Side-chain swaps in a minibinder against an alpha/beta hydrolase

The target was an alpha/beta hydrolase from Enterobacterales, or possibly one domain of it: SLGDSSEQCLISNNITADENTIFVGHSLGCITVLRYITEHIPEGTKLGGYILVSGFDCSQETLPELEAHVQYPLDYTKLTEISDKRISVISSDDWVVSPQASKTLAESLQTQVIIENNAGHFLDREGYTEFPALLNIFRTVFSVS

The starting binder had 85 residues: GKLTYVVKDIDLEARKVVGEADSNGDETLNPPGPGEPLSVAYAVVIVVRLPGSDPQAERRLRRMLRAFLKFRQRAQDLRERALAQ

Predicted starting complex, target first:
């Protein structure tokens, strides 16, 4: 069924999930990553981190057809403990995923919050054919040079 | 180790990967076929494995981010088409 964890296993088939592994999601991809971690990564594992762009785990008026994907509980304790490098990237005027929903998820996960003013939903129409803030996170938080 | 990434576009309704890109810039697309209903639930994700040292790390990151943005845009376009039907 929708929300079944079996499709989340498609995220990292044949990829080892360990302290060198970073996940990034956008919008629905954020729930997909978080559910994968909750349901498929062993307790006690440490990950490099995760970055949630326009994340949510609650109903969105603009996305009524995705309701099934927000009905499954996330393990906030596990998701917080799995890495100390947890980042939320939130657009102040996101018209698809409310900024408050993203901030609420960030509070639940105790992520570092980065606000991009007037970024919309991070689409081409909002000028996001490049994503400097995301590149900067890899450079500064994850030390990729 | 080299920086390794996979960018995936997953059709959660059809339970299949409909797009994938790797750190070499190779893309694989498996869009819905003729007559298949369009989905509204596409999940675009990146999985990155950090290398120890990689002199091409920035170039690979930029390629990864370009693929991520392309798949994200396609996912939004497909969702909008599905809802317009």
């Amino acid at each position: 069924s929708l929300g079944d964890s079996s499709e989340q296993c498609l995220i990292s088939n044949n990829i080892t999930a360990d302290e060198n592994t970073i996940f990034v999601g956008h919008s629905l991809g954020c729930i997909t990553v978080l559910r994968y971690i909750t349901e498929h990564i062993p307790e006690g594992t440490k990950l490099g981190g995760y970055i949630l762009v326009s994340g949510f785990d609650c109903s969105q008026e603009t996305l009524p057809e995705l309701e099934a994907h927000v009905q499954y509980p996330l393990d906030y304790t596990k998701l917080t403990e799995i890495s100390d490098k947890r980042i939320s990237v939130i657009s102040s005027d996101d018209w698809v995923v409310s900024p408050q929903a993203s901030k609420t998820l960030a509070e639940s996960l105790q992520t570092q919050v980065i606000i991009e003013n007037n970024a919309g939903h991070f689409l081409d129409r909002e000028g996001y054919t490049e994503f400097p803030a995301l590149l900067n996170i890899f450079r500064t938080v994850f030390s990729v040079s | 180790g080299k920086l390794t990434y996979v960018v995936k576009d997953i059709d959660l309704e059809a339970r299949k990967v409909v797009g994938e890109a790797d750190s070499n810039g190779d893309e694989t697309l498996n869009p819905p076929g003729p007559g298949e209903p369009l989905s509204v639930a596409y999940a675009v994700v990146i999985v990155v494995r950090l290398p120890g040292s990689d002199p091409q790390a920035e170039r690979r990151l930029r390629r990864m981010l370009r693929a991520f943005l392309k798949f994200r845009q396609r996912a939004q376009d497909l969702r909008e088409r599905a809802l317009a039907q």

Every structure here was computed, and each reported effect rests on a model's prediction for the interface, not on a measurement.

At the site, the binder's fourth strand paired with a target strand, with backbone hydrogen bonds running from binder Val44, Ile46, Val48 and Leu50 to target His26, Val24, Ile22 and Asn20. On one side, the binder's first two strands and their connecting loop lay against the target's N-terminal region around Leu10. On the other, the binder's helix crossed target Leu134, Leu135 and Phe138 and continued along the loop from Phe122 to Phe131. Each design carried swaps in the binder and was compared with the reference, the best design up to that point, beginning with the starting sequence.

The first design changed Arg49 to Asn and Leu83 to Asn, and its interface was predicted to be less stable. On the fourth strand, Arg49 had lain against target Thr16, formed a salt bridge with Asp18 and hydrogen-bonded to Thr21. The shorter, neutral Asn kept only the bond to Thr21. Near the helix's end, Asn83 gave up the leucine's contact with target Glu65. Either loss could have mattered, and the reference stayed.

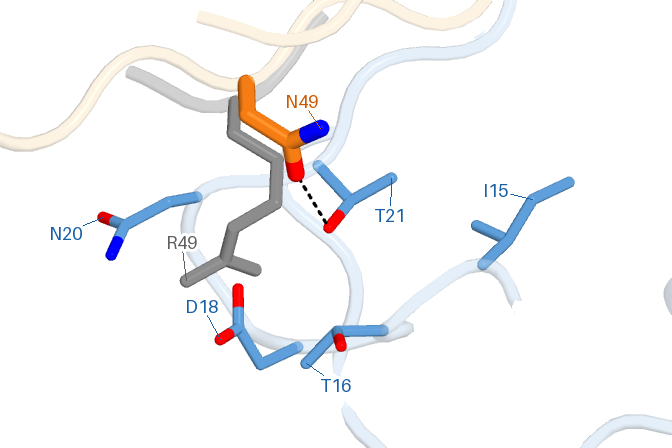
Arg49 to Asn near target Thr16, Asp18 and Thr21, with the old side chain gray, the new one orange and target residues blue. Here and below, any dashes link polar atoms that lie close in one sampled model; the text counts only contacts that most of the models share.

Next came Glu58 to Leu with Gln76 to Phe, both in the helix. The predicted affinity improved. Leu58 exchanged a salt bridge to target Arg139 for packing against Arg139 and Ser145. Gln76 had rested on target Leu123, whereas the phenylalanine ring also reached Trp95 and His121. Burying more nonpolar surface probably outweighed the lost charge pair, although the share of each swap was unknown. This design became the reference.

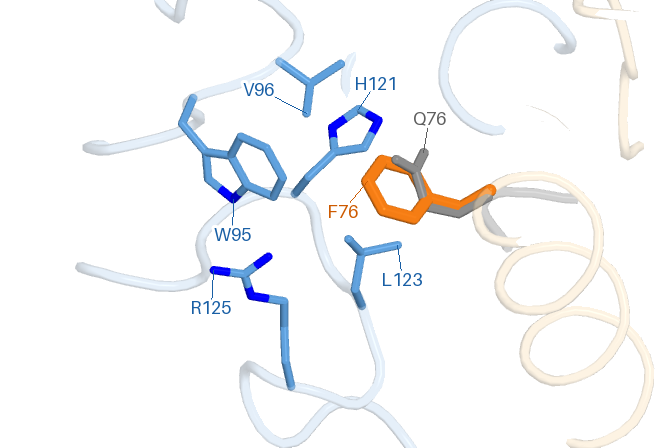
Gln76 to Phe among target Trp95, His121 and Leu123.

Val47 to Thr with Arg79 to His was a predicted setback. Val47, on the fourth strand, had touched target Ile15 and Phe23. Threonine, similar in shape but with a hydroxyl in place of a methyl, kept only Ile15. In the helix, His79 hydrogen-bonded to target Glu65 but lacked the arginine's salt bridge there and its bond to the Thr62 backbone. Neither swap was kept.

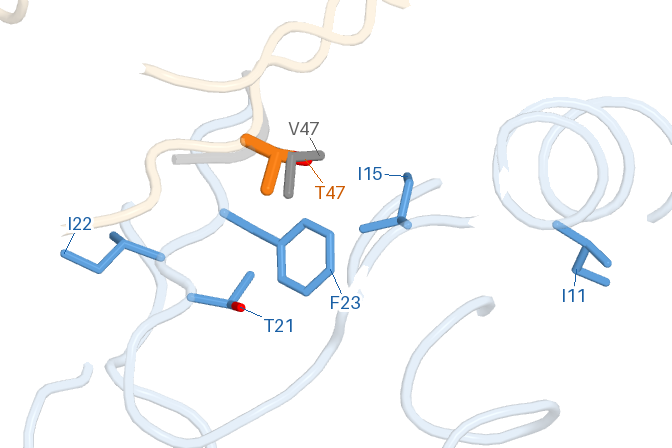
Val47 to Thr beside target Ile15 and Phe23.

After Phe68 to Tyr and Arg79 to Leu, the modelled interface was much less stable. Phe68 had extended from the helix onto target Val24, His26 and Leu134. Tyrosine only grazed Val24 and His26, perhaps because its hydroxyl fitted poorly there, and Leu79 could not replace the arginine's polar bonds. The binder shifted on the target, and the design was set aside.

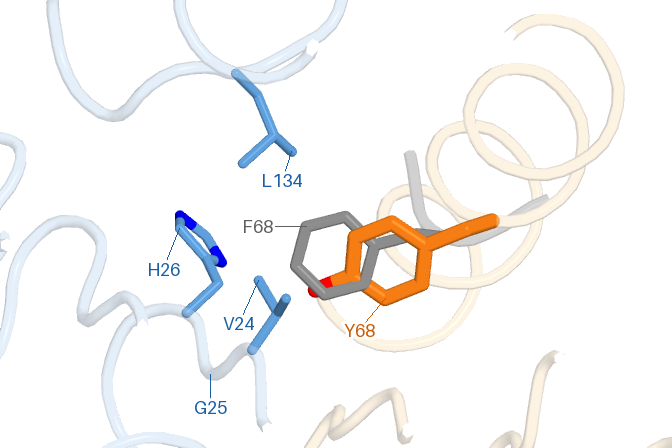
Phe68 to Tyr near target Val24, His26 and Leu134.

With Lys8 to Tyr and Phe68 to Val, expected affinity was severely compromised. Lys8, on the first strand, had hydrogen-bonded to the backbone of target Leu10, but tyrosine found no lasting partner. Nor did Val68, which was presumably too short to fill the space left by the ring. The binder again moved, and the reference stood.

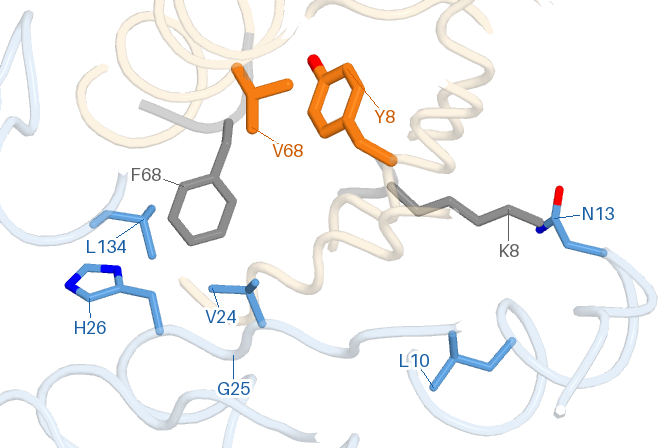
Lys8 to Tyr and Phe68 to Val, with target Leu10, Val24, His26 and Leu134.

Lys8 to Arg with Ala43 to Phe amounted to a large predicted setback. Arg8 left target Leu10 for Cys9 and the Ser5 backbone. On the fourth strand, Phe43 added target Ser6 and Gly29 to the alanine's neighbors, Leu28 and Thr32. Yet binder Ile10 lost target Leu10 and binder Leu12 lost target Leu28, suggesting that the bulkier side chains displaced existing packing. Both were discarded.

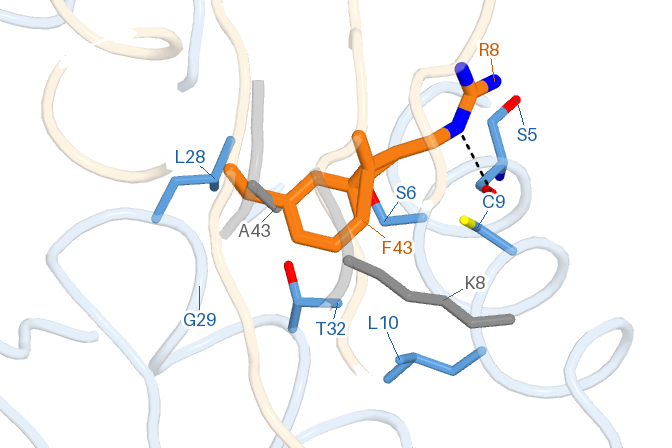
Ala43 to Phe and Lys8 to Arg near target Ser5, Cys9, Leu10, Leu28 and Thr32.

The helix swaps Gln73 to Arg and Leu83 to Met left the interface about as stable as before in the prediction. Arg73 traded a hydrogen bond to the backbone of target Asp124 for a salt bridge with its side chain, while binder Arg72 lost its own bridge to that aspartate. The charge pair had in effect changed hands. Met83 touched target Glu65 as leucine had, and the reference was retained.

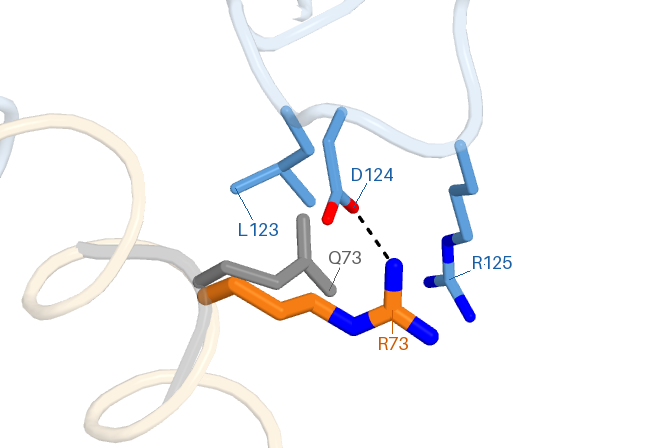
Gln73 to Arg beside target Asp124.

For Arg15 to Gln and Lys16 to Ile, on the second strand, computed affinity fell sharply. Arg15 had formed a salt bridge with target Asp4, whereas neutral glutamine merely brushed Asn13 and Ile15. Ile16 lost the lysine's faint contact with target Leu10. The binder shifted, and its first strand lost hold of Leu10 too. Positive charge may have helped to position this edge, and the swaps were dropped.

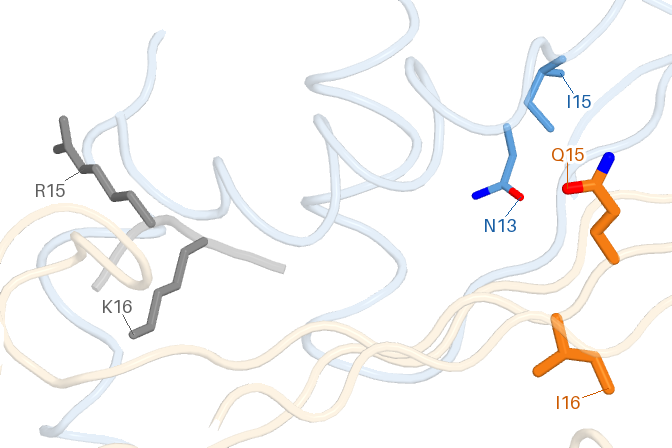
Arg15 to Gln and Lys16 to Ile near target Asn13 and Ile15, with the old binder laid onto the new pose.

Arg15 to Trp with Arg79 to Ser was modelled as a major setback. Tryptophan lay against target Cys9 and Thr32 but gave up the Asp4 salt bridge, and the small Ser79 reached neither Thr62 nor Glu65 of the target. With charge pairs removed on both sides of the site, the binder settled differently. The reference was unchanged.

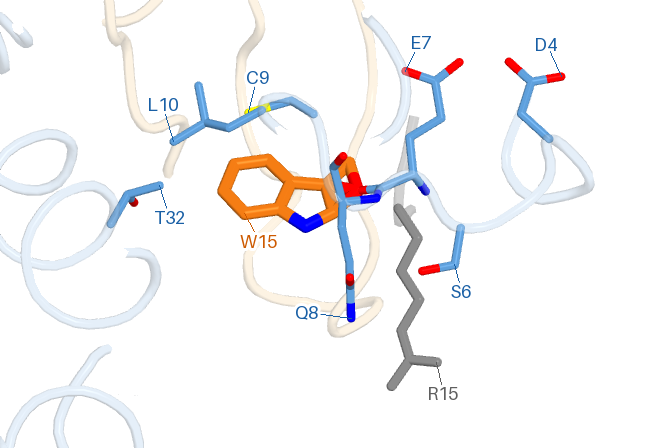
Arg15 to Trp near target Asp4, Cys9 and Thr32.

The interface after Ile46 to Gln and Gln73 to Asn was predicted to be far less stable. Gln46 preserved the backbone pairing with target Val24 but lost the side-chain packing on it. Asn73 kept its contacts with target Asp124 and added a hydrogen bond, so the polar residue in the paired strand seemed the likelier cause. The binder shifted, and neither swap went forward.

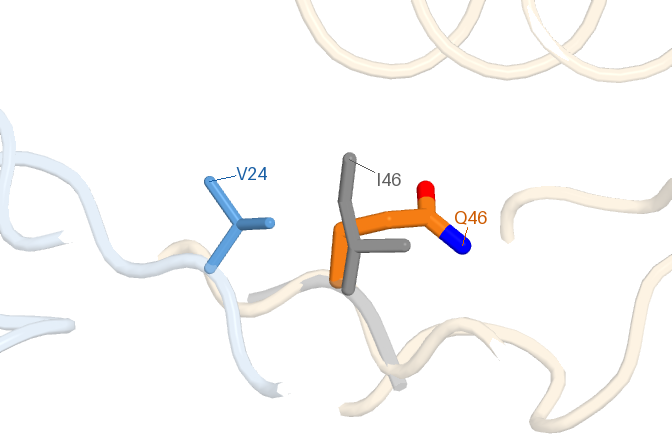
Ile46 to Gln opposite target Val24.

Val44 to Leu with Val45 to Ile badly compromised the expected affinity. Leu44 still paired with the backbone of target His26, and Ile45 added target Leu10 and Thr32 to the valine's contacts with Gly29 and Val33. However, the binder moved, and its Lys8 and Ile10 lost target Leu10. This stretch of strand may have had little room for extra carbon atoms. The valines were retained.

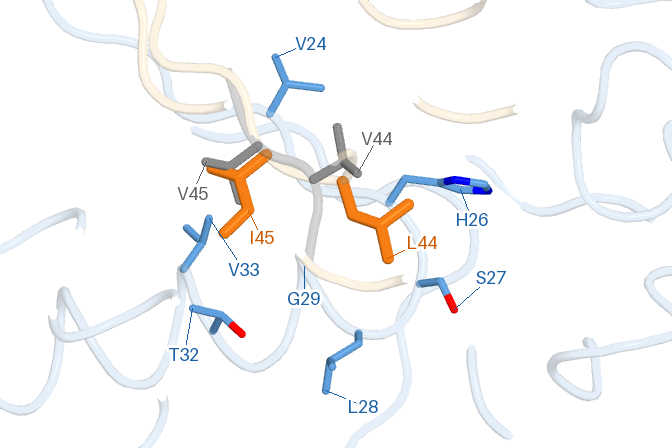
Val44 to Leu and Val45 to Ile near target His26, Gly29, Thr32 and Val33.

Lys16 to Asp with Arg72 to Ile was a setback in the prediction. From the helix, Arg72 had bonded to the backbones of target Phe122 and Tyr128, paired with Asp124 and lain against His26 and Leu123. Isoleucine, whose side chain cannot form hydrogen bonds, kept only His26. Asp16 made no lasting contact, and the first strand again lost target Leu10. The design was set aside.

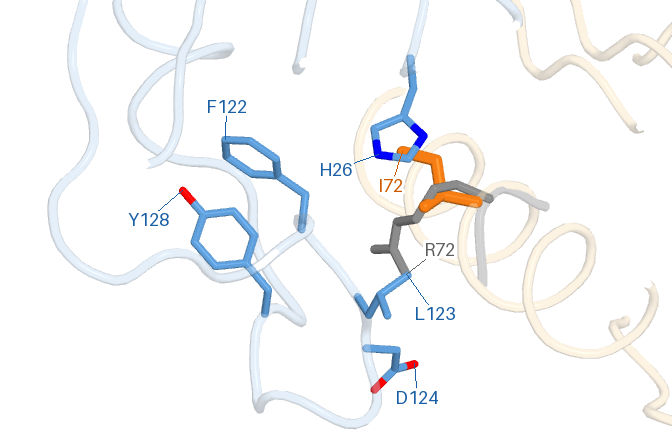
Arg72 to Ile among target His26, Phe122, Asp124 and Tyr128.

Following Lys16 to Glu and Ile46 to Val, the computed interface was much less stable. Val46 kept both backbone pairing and packing with target Val24, and Glu16 lost only a marginal contact with target Leu10. These local changes did not explain so large an effect, although a new negative charge near the target's acidic N-terminal region might have contributed. The reference stood.

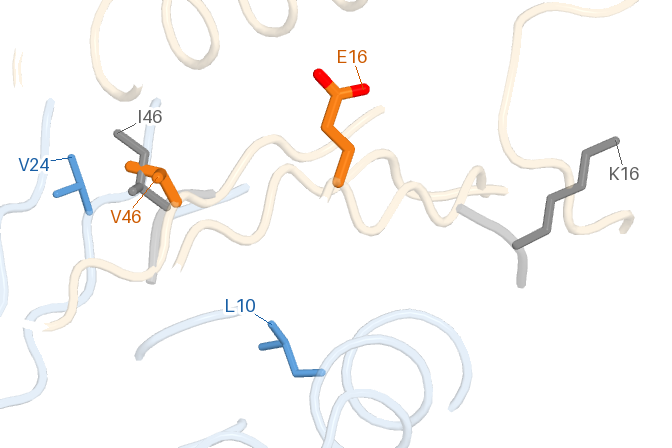
Ile46 to Val and Lys16 to Glu, with target Val24 and Leu10.

Arg15 to Trp, now with Phe76 to Leu, greatly reduced the predicted affinity. This time tryptophan found no stable contact to replace the bridge to target Asp4. Leu76 still touched target Trp95 and Leu123 but not His121, and the binder shifted. Because Trp15 had already appeared in a poor design, the cost of Leu76 remained uncertain. Neither was kept.

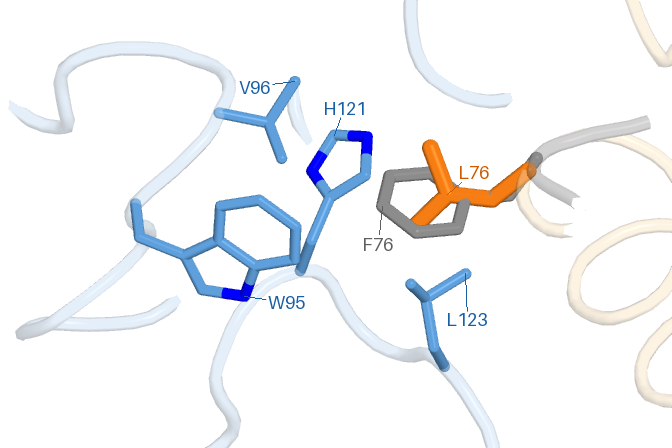
Phe76 to Leu near target Trp95, His121 and Leu123.

Leu12 to Trp with Leu65 to Asn was a large computed setback. In the binder's loop, Leu12 had touched target Glu7, Leu28 and His69, and the bulky tryptophan held none of them. In the helix, Asn65 bonded to the backbone of target Phe131 and kept Leu135 but lost Leu134, an amide probably being a poor match for these leucines. The swaps were dropped.

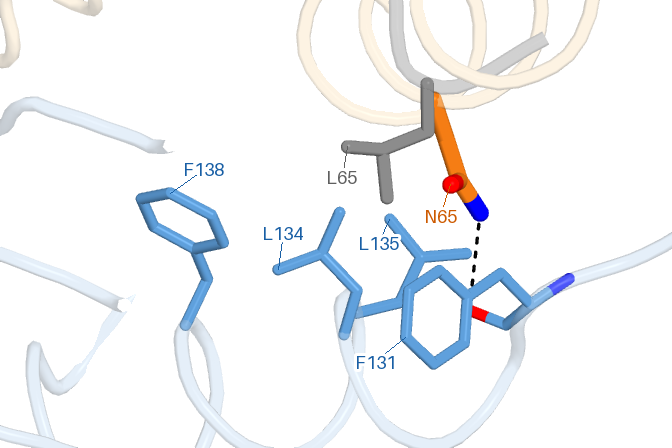
Leu65 to Asn against target Phe131, Leu134 and Leu135.

With Tyr42 to Met and Arg66 to Lys, the interface was expected to be far less stable. On the fourth strand, Met42 made only glancing contacts around target Leu28, much as tyrosine had, and in the helix Lys66 preserved a salt bridge with target Glu130. The first strand lost target Leu10 and gained contacts with target Ser5 and Ser6, but nothing at the swapped positions explained why. The reference stayed.

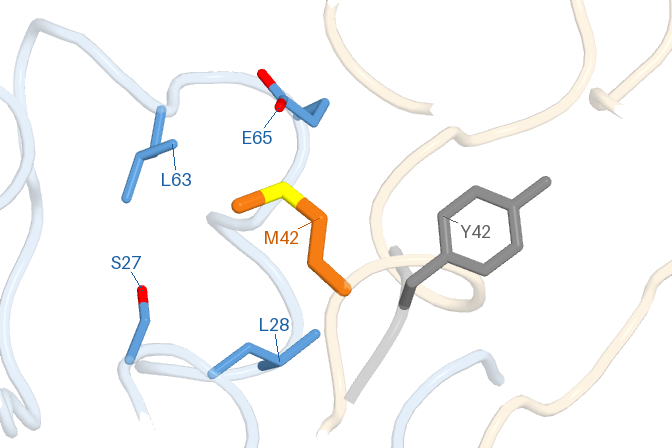
Tyr42 to Met near target Ser27, Leu28 and Leu63.

For Asp9 to Val with Arg72 to Asn, the modelled affinity improved. Asn72 gave up the salt bridge to target Asp124 and the bond to Tyr128, but kept the bond to the Phe122 backbone and formed one with His26. Nearby, binder Leu65 gained target Phe131 and binder Phe68 gained target Val53. A compact polar residue may have let the helix seat better. Position 9 had no lasting target contact before or after, but valine favors strands and could have helped indirectly. This design became the reference.

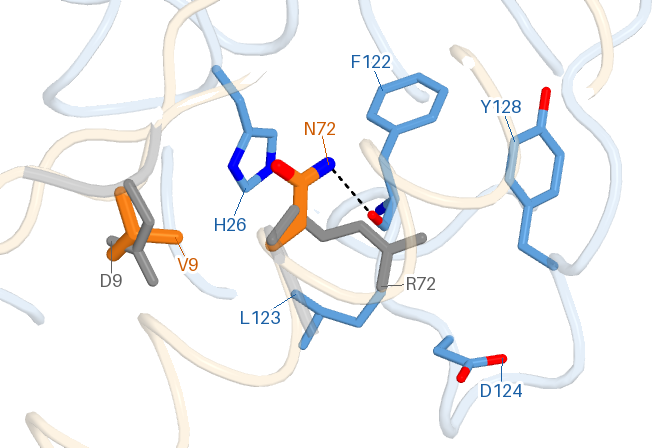
Arg72 to Asn among target His26, Phe122, Asp124 and Tyr128.

Ile10 to Ala with Leu12 to Ala was predicted to be a neutral change. Ala10 kept target Leu10 but lost Ile11. Ala12 left target Leu28 and His69 and made a backbone hydrogen bond to Ser6, while binder Ala43 and Glu13 picked up the vacated partners. This compensation may explain why the smaller side chains were tolerated. The reference was retained.

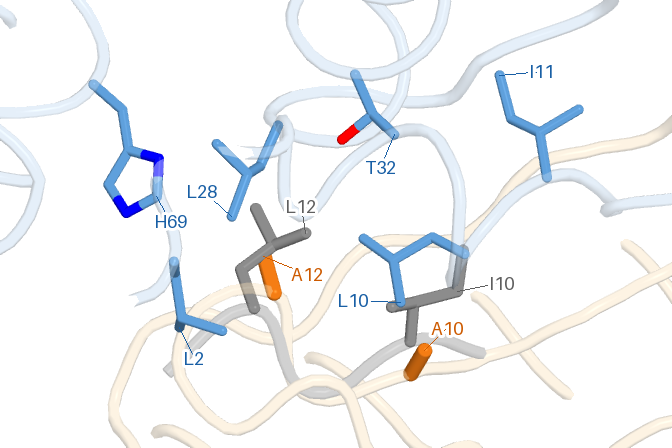
Leu12 to Ala and Ile10 to Ala near target Leu10, Ile11, Leu28 and His69.

After Ala43 to Thr and Leu65 to Ile, the computed interface was about as stable as before. Thr43 touched target Leu28 and hydrogen-bonded to Thr32 and the Gly29 backbone, and Ile65 kept the leucine's contacts with target Phe131, Leu134 and Leu135. Binder Asn72 lost its bond to target Phe122, so gains and losses may have cancelled. The swaps were not adopted.

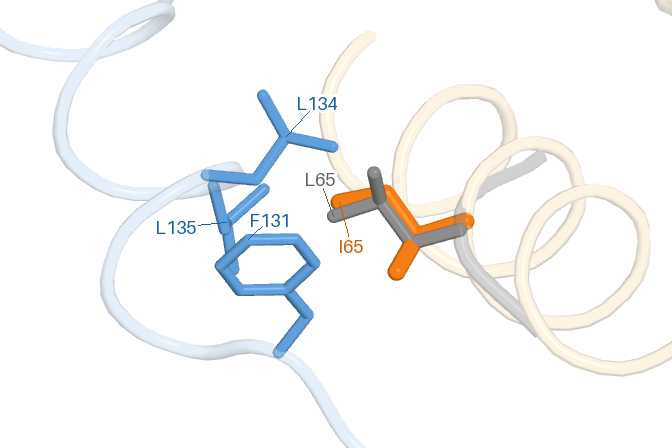
Leu65 to Ile against target Phe131, Leu134 and Leu135.

The best design overall carried Asp9 to Val, Glu58 to Leu, Arg72 to Asn and Gln76 to Phe. It had a confidently modelled interface and was predicted to bind far better than the start.

Its sequence was: GKLTYVVKVIDLEARKVVGEADSNGDETLNPPGPGEPLSVAYAVVIVVRLPGSDPQALRRLRRMLRAFLKFNQRAFDLRERALAQ

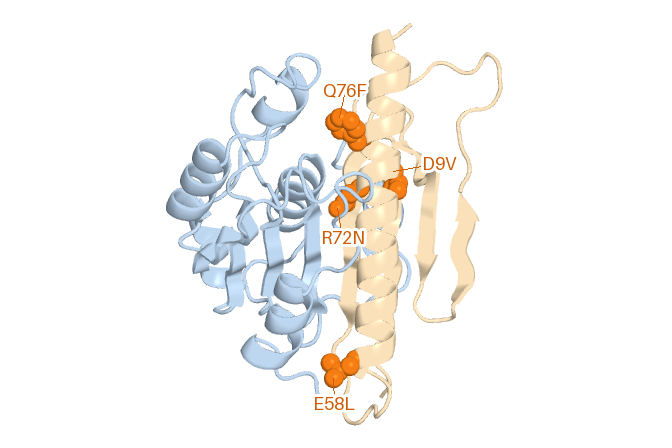
The final complex, with the target pale blue, the binder pale orange and side chains that differ from the start as orange spheres.

Since the swaps came in pairs, the lessons for single positions are inferences. The predictions favored a paired fourth strand with snug aliphatic residues at binder positions 44 to 47, and a small residue, Ala or Thr, at 43. Along the helix they favored Leu58 near target Arg139, Leu or Ile at 65 against target Leu134 and Leu135, Phe68 over target Val24 and His26, and Phe76 beside target Trp95 and Leu123. Position 72 suited a hydrogen-bonding side chain, with Asn in the best design.

Around the edges, the predictions favored keeping binder Lys8, Arg15 and Lys16 by the target's N-terminal region, Arg49 by target Asp18 and Arg79 by target Glu65. They disfavored polar residues at 46, 47 and 65, bulky rings at 12, 15 and 43, and either Tyr or Val at 68. Added contacts were no advantage when the binder also lost its hold on target Leu10.